Tuning a nanobody against an HNH motif protein

A tryptophan on a helix, flanked by two glutamates, marks the site studied here. The target is an HNH endonuclease signature motif containing protein from Tateyamaria sp., possibly a single domain of it, and the binder is a nanobody. Nothing here is measured: the complexes are predicted, and every outcome is computed from them.

Target sequence: MVGKRAPTVERFWEKVEVTDSDSCWNWQASTNGAGYGMLWSPEYGRKILAHRFSFEVANGPLPPNSLVLHSCDNRACVNPNHLRIGTFKDNVADIGRVEARRCATT

Starting nanobody: QVQLVESGGALVQPGGSLRLSCAASGFTSSLTYMRWYRQAPGKEREWVAGMVSAIGFTSYEDSVKGRFTISRDDARNTVYLQMNSLKPEDTAVYYCNVKRKRNYWGQGTQVTVSS

Predicted starting complex, target first:
Amino acid sequence: MVGKRAPTVERFWEKVEVTDSDSCWNWQASTNGAGYGMLWSPEYGRKILAHRFSFEVANGPLPPNSLVLHSCDNRACVNPNHLRIGTFKDNVADIGRVEARRCATT
Amino acid sequence: QVQLVESGGALVQPGGSLRLSCAASGFTSSLTYMRWYRQAPGKEREWVAGMVSAIGFTSYEDSVKGRFTISRDDARNTVYLQMNSLKPEDTAVYYCNVKRKRNYWGQGTQVTVSS
């Protein structure tokens, strides 16, 4: 396709392998070192997380201190049905449960 | 064989309406990402509207927002573009696109908006 100033949302979907609603939708462009998809945003003047962008496209803008977490084990997945909102407190609580379980089994 | 066939293009006066259709055949799975593009004479092809049906997402180029509506009839495997309040600058060949691992294109249908 000849590049015709498509908006960021259209450039986003161009990089996604969209399949059925229950499957992972894999990001097809660059990722960061942790395996999360990255998208350049001219509106923000920076790279942004593709899965967070996908969640906001489907659900609306999120507070800046919120996290978007995967419910699948696939960090490259951008299917909004495999994503959920979380907070730093939720992430710390999950870490605490894992640490407590590890100690109990030692 | 994969095939996309657009129809519904016509000559219409400014302020008029048209509905374009894109009949899809030969795809082995459901169509989840569909788009409309247009190309005016002497210009580059440009994106007009897109639909990710699996999540009910639609999006539109700024100049057509509020006037154009993309939709789908799952039973007929057909995607539509309802165009209202047409303007002379909407004059173009309109193309249907289905994106899978690669892009599939129709042959186009001519829309002309003129007094």

Numbering runs sequentially along each chain, without an antibody scheme. That tryptophan is target W13, and the glutamates are target E10 and E14. Every substitution is in the binder, and each trial is compared with the reference, the best design so far.

Q: Trial 1 makes V52F in CDR2, where valine rests against target W13 and W25. Does this improve predicted binding?

A: No, it makes it worse. Phenylalanine keeps both contacts and reaches target V18, but binder A54 loses target W25. The ring may be too bulky here.

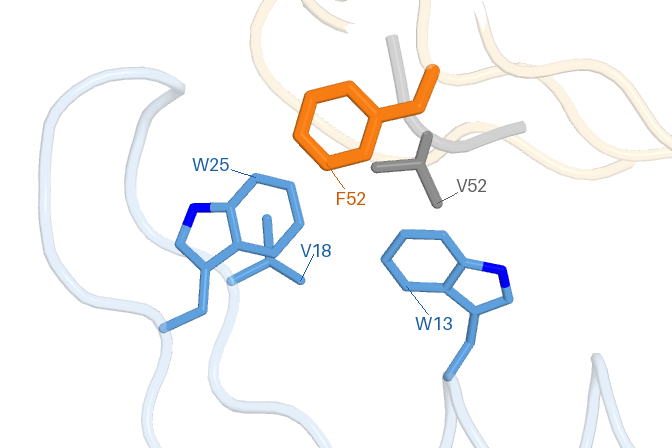
V52F beside target W13, V18 and W25, with the old side chain gray, the new one orange and target residues blue. Only one of the repeated predictions is pictured each time, with dashes for its possible hydrogen bonds; the text follows the consensus of the predictions, so the two can differ.

Q: Trial 2 makes N103S in CDR3, where asparagine grazes target E14. Is this version predicted to bind better?

A: No, they are on par. Serine makes no lasting contact, while binder Y37 gains a hydrogen bond to target E10. The asparagine probably contributes little here.

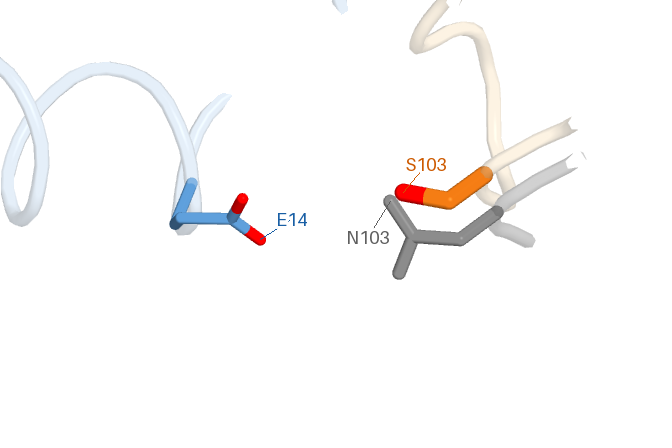
N103S near target E14.

Q: Trial 3 pairs R35K with N103D. In CDR1, R35 forms salt bridges with target E10 and E14, while N103 brushes E14. Would this mature affinity?

A: No, predicted affinity erodes. Lysine keeps both bridges and binder Y37 bonds to E10, but aspartate has no stable partner. Lysine's fewer hydrogen-bond donors, or an acid near E14, could be responsible.

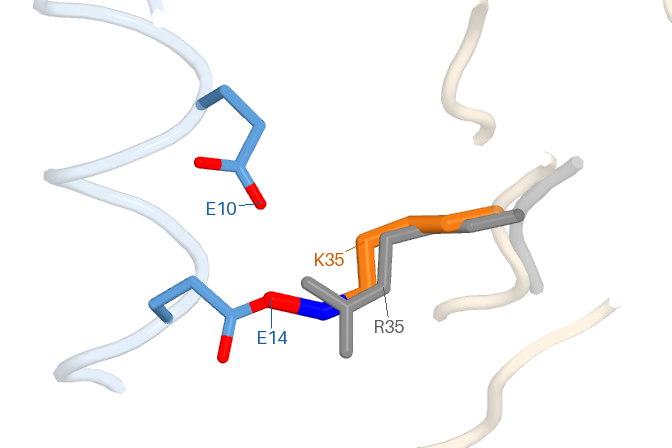
R35K with target E10 and E14.

Q: Trial 4 makes R35Q alone, replacing the arginine that bridges target E10 and E14. Does predicted binding improve?

A: No, it is far worse, and the complex cannot be modelled with confidence. Glutamine is neutral, which suggests that these glutamates need a positive partner.

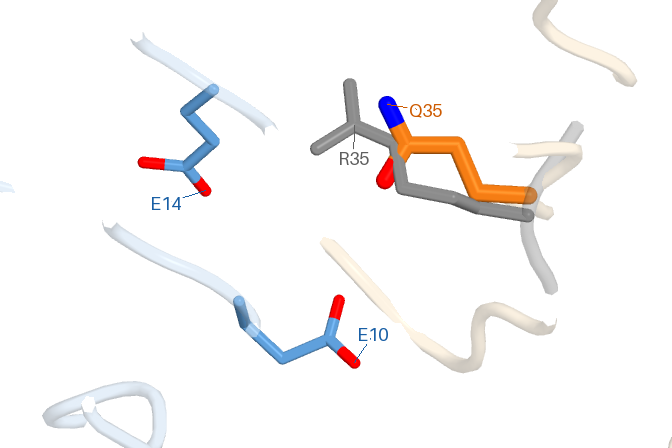
R35Q with target E10 and E14.

Q: Trial 5 makes Y33M in CDR1, where tyrosine hydrogen-bonds to target E10 and lies against W13 and V18. Is this a better binder?

A: No, they are predicted to be on par. Methionine keeps both nonpolar contacts without the hydrogen bond, and binder F57 loses target W13. The tyrosine hydroxyl appears dispensable.

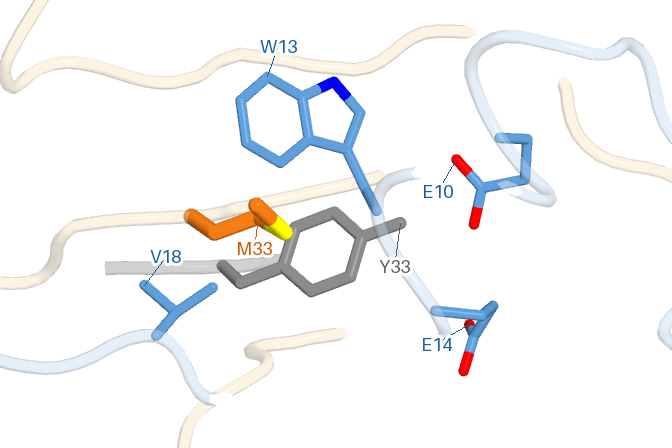
Y33M among target E10, W13, E14 and V18.

Q: Trial 6 combines Y33A with S59Y. Y33 touches target E10, W13 and V18, while S59 in CDR2 just reaches target V9. Would this mature affinity?

A: Yes, predicted affinity matures, and this becomes the reference. Alanine retains only V18, while Y59 covers V9, E10 and W13 and hydrogen-bonds to E10. Binder Y37 also bonds to E10, though R35 loses its bridge to target E14. The new tyrosine may take over the old one's job, but neither substitution is isolated here.

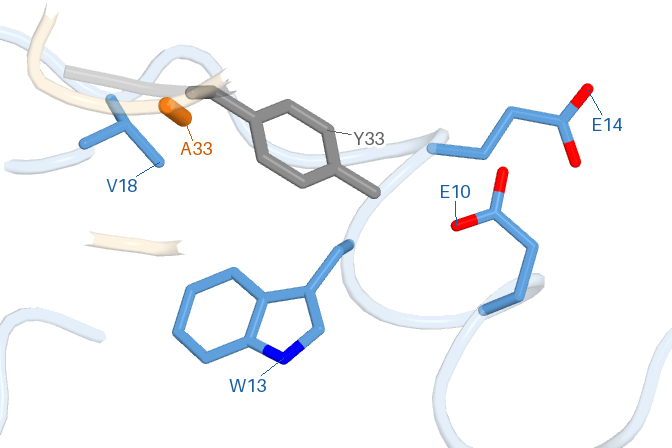
Y33A among target E10, W13, E14 and V18.

Q: Trial 7 makes I55V and F57L in CDR2. I55 contacts target W13, W25 and P80, and F57 contacts target V9, W13 and V57. Does predicted binding improve?

A: No, it gets worse. Valine keeps only P80 and leucine loses V9, although binder R35 gains packing against target E10. Together, the smaller side chains probably underfill this hydrophobic patch.

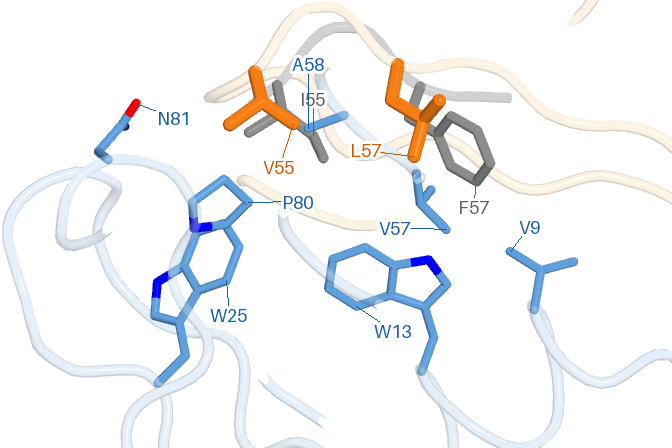
I55V and F57L near target V9, W13, W25, V57 and P80.

Q: Trial 8 makes V52L and R100K. V52 rests on target W13 and W25, while R100 in CDR3 skims target E17 and V18. Is this a better binder?

A: No, it is predicted to be far poorer. Leucine loses W25, lysine finds no lasting contact, and binder I55 and F57 both lose W13. As in trial 1, extra bulk at 52 may displace its neighbours, though R100K could contribute.

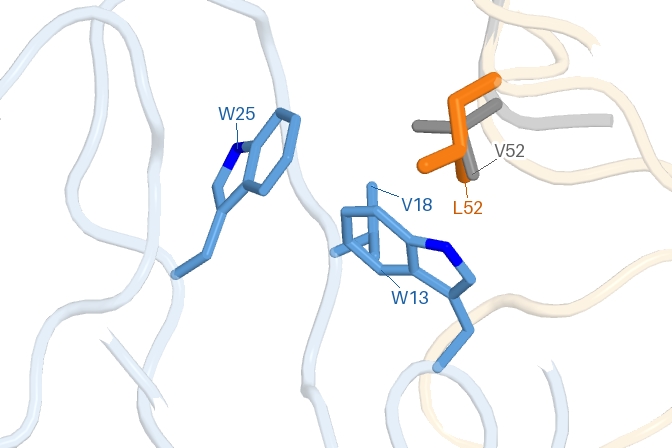
V52L beside target W13, V18 and W25.

Q: Trial 9 makes I55Y, where isoleucine sits against target W13, W25 and P80. Would this mature affinity?

A: No, predicted affinity erodes sharply, with no reliable binding arrangement emerging. A large ring with a polar tip may not fit this nonpolar space.

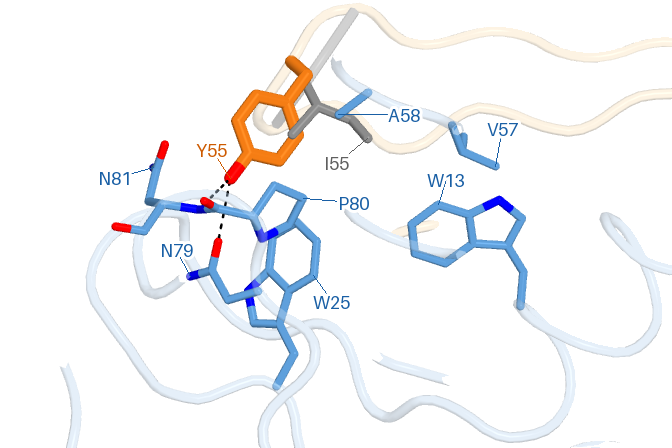
I55Y near target W13, W25, V57, A58 and P80.

Q: Trial 10 makes T32G in CDR1, where threonine contacts target T19 and hydrogen-bonds to its backbone. Does predicted binding improve?

A: Yes, and this becomes the reference, carrying T32G, Y33A and S59Y. Glycine only grazes target V18, but binder S30 takes over the T19 bond, K99 bonds to the target V16 backbone, and R35 packs against target E10. Binder A33 loosens from V18, and K101 loses its salt bridge to target E17. Glycine's flexibility may let the loop settle more favorably.

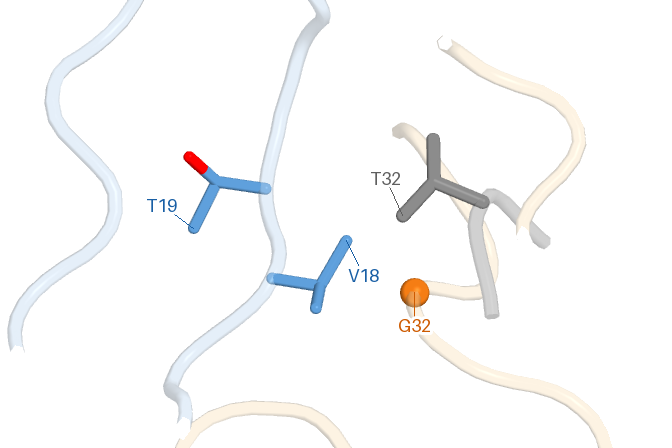
T32G beside target V18 and T19.

Q: Trial 11 combines R35K and F57L. R35 again bridges target E10 and E14, and F57 touches target V9, W13 and V57. Is this a better binder?

A: No, it is predicted to be poorer. Lysine bridges only E10, leucine loses V9, and binder Y59 loses its hydrogen bond to E10. Either loss of reach could matter.

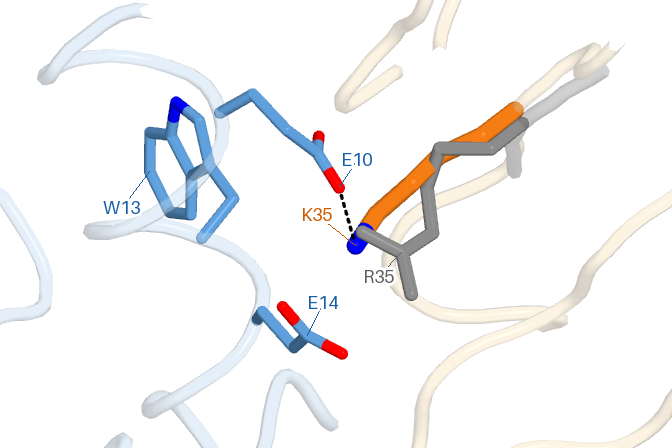
R35K with target E10, W13 and E14.

Q: Trial 12 makes S29N and Y59L. S29 in CDR1 brushes target D20, while Y59 covers target V9, E10 and W13 and bonds to E10. Would this mature affinity?

A: No, predicted affinity erodes greatly. Asparagine settles against D20, but leucine touches only target P7, and binder Y37 loses its E10 bond. Removing the tyrosine is the likelier cause, though it is not tested alone.

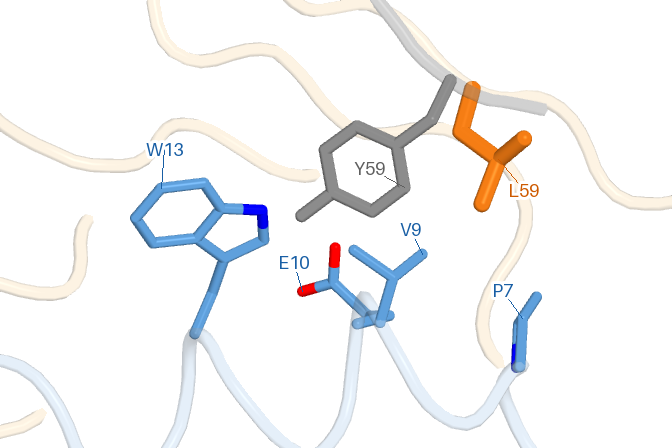
Y59L near target P7, V9, E10 and W13.

Q: Trial 13 makes A33Y, restoring tyrosine where alanine now just reaches target V18. Does predicted binding improve?

A: No, it gets worse. Tyrosine contacts target E10, W13 and V18, and both it and binder W47 gain hydrogen bonds to E10. These gains do not explain the result; perhaps Y33 and Y59 crowd the same surface.

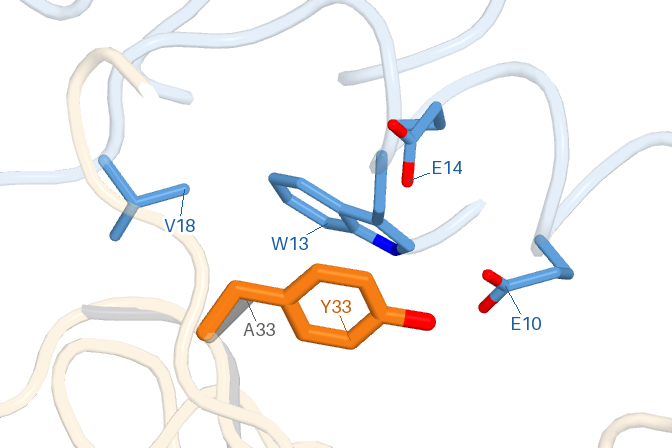
A33Y among target E10, W13, E14 and V18.

Q: Trial 14 makes I55M and R100N. I55 contacts target W13, W25 and P80, while R100 skims target V16, E17, V18 and Q28. Is this a better binder?

A: No, it is predicted to be poorer. Methionine adds target V57 and A58, asparagine keeps the faint contacts, and binder W47 bonds to target E10. The contacts do not explain the decline, and either substitution could cause it.

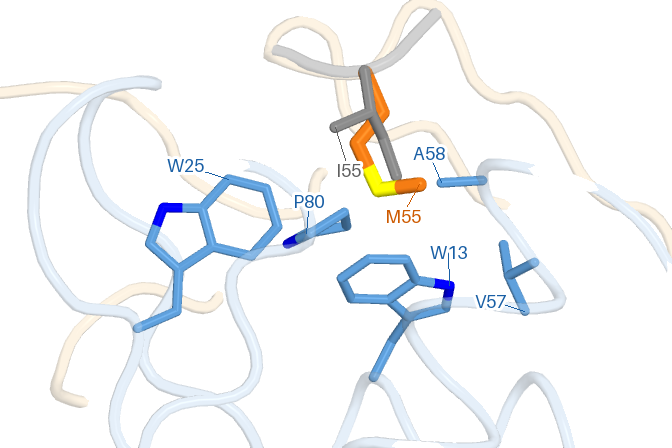
I55M near target W13, W25, V57, A58 and P80.

Q: Trial 15 makes S30N in CDR1, where serine touches target T19 and bonds to its backbone. Would this mature affinity?

A: No, predicted affinity stays flat. Asparagine preserves both interactions, so either small polar side chain seems to serve.

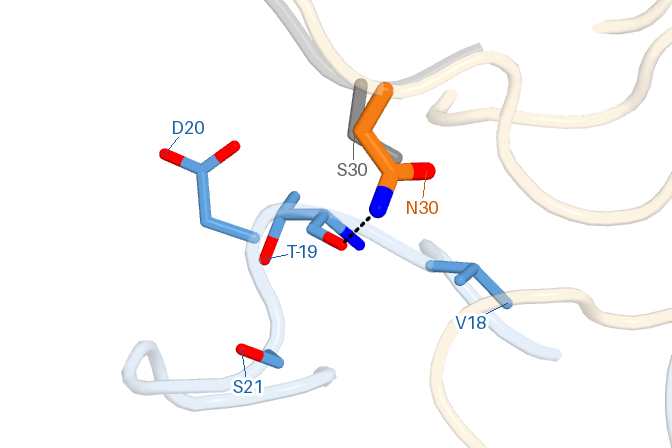
S30N near target V18, T19, D20 and S21.

Q: Trial 16 makes I55F, replacing the isoleucine against target W13, W25 and P80. Does predicted binding improve?

A: No, it gets worse, although phenylalanine keeps those contacts and adds target V57 and A58. Taken with the valine, tyrosine and methionine trials, this suggests that isoleucine's shape matters more than reach.

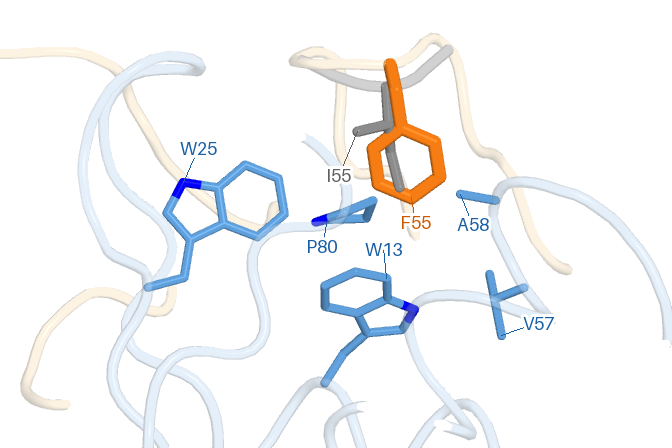
I55F near target W13, W25, V57, A58 and P80.

Q: Trial 17 makes S29G, where serine brushes target D20. Is this version predicted to bind better?

A: No, they are on par. Glycine keeps the faint contact, so the serine side chain probably adds little.

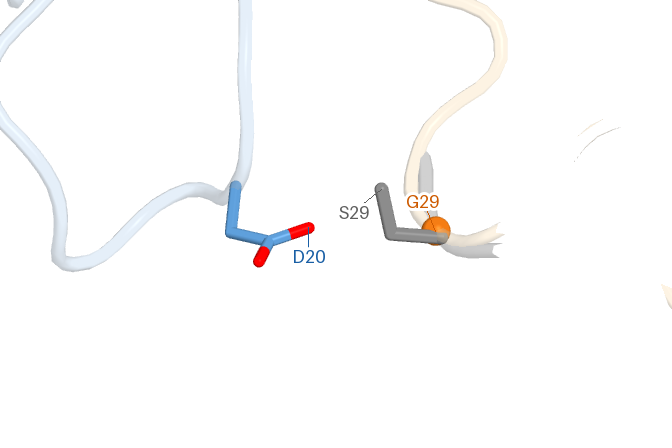
S29G near target D20.

The best design overall is that of trial 10, with T32G, Y33A and S59Y. It is predicted to bind far better than the starting nanobody, with moderate confidence in the modelled interface.

Final nanobody: QVQLVESGGALVQPGGSLRLSCAASGFTSSLGAMRWYRQAPGKEREWVAGMVSAIGFTYYEDSVKGRFTISRDDARNTVYLQMNSLKPEDTAVYYCNVKRKRNYWGQGTQVTVSS

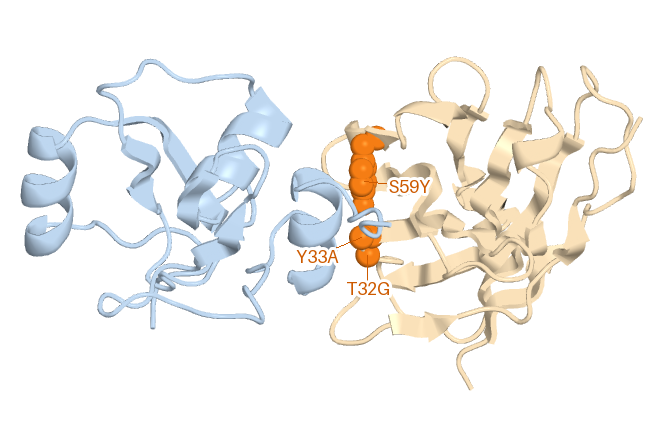
The whole final complex, with the target pale blue, the binder pale orange and side chains that differ from the start as orange spheres.

For this target, the predictions favor a closely fitted hydrophobic surface around its W13 and W25, built from binder V52, A54, I55 and F57. Beside it, they favor binder R35 bridging target E10 and E14, and Y59 combining ring packing with a hydrogen bond to E10. Framework Y37 and W47 also meet E10, while K99, K101 and N103 of CDR3 line target E14, V16, E17 and Q28.

In CDR1, the predictions favor glycine at 32, alanine at 33 when Y59 is present, and serine or asparagine at 30 for the target T19 backbone. They argue against losing the charge at 35, enlarging 52 and placing a ring at 55. Lysine at 35 and leucine at 57 or 59 also fare poorly, though only in paired substitutions. Added contacts alone do not ensure better predicted binding.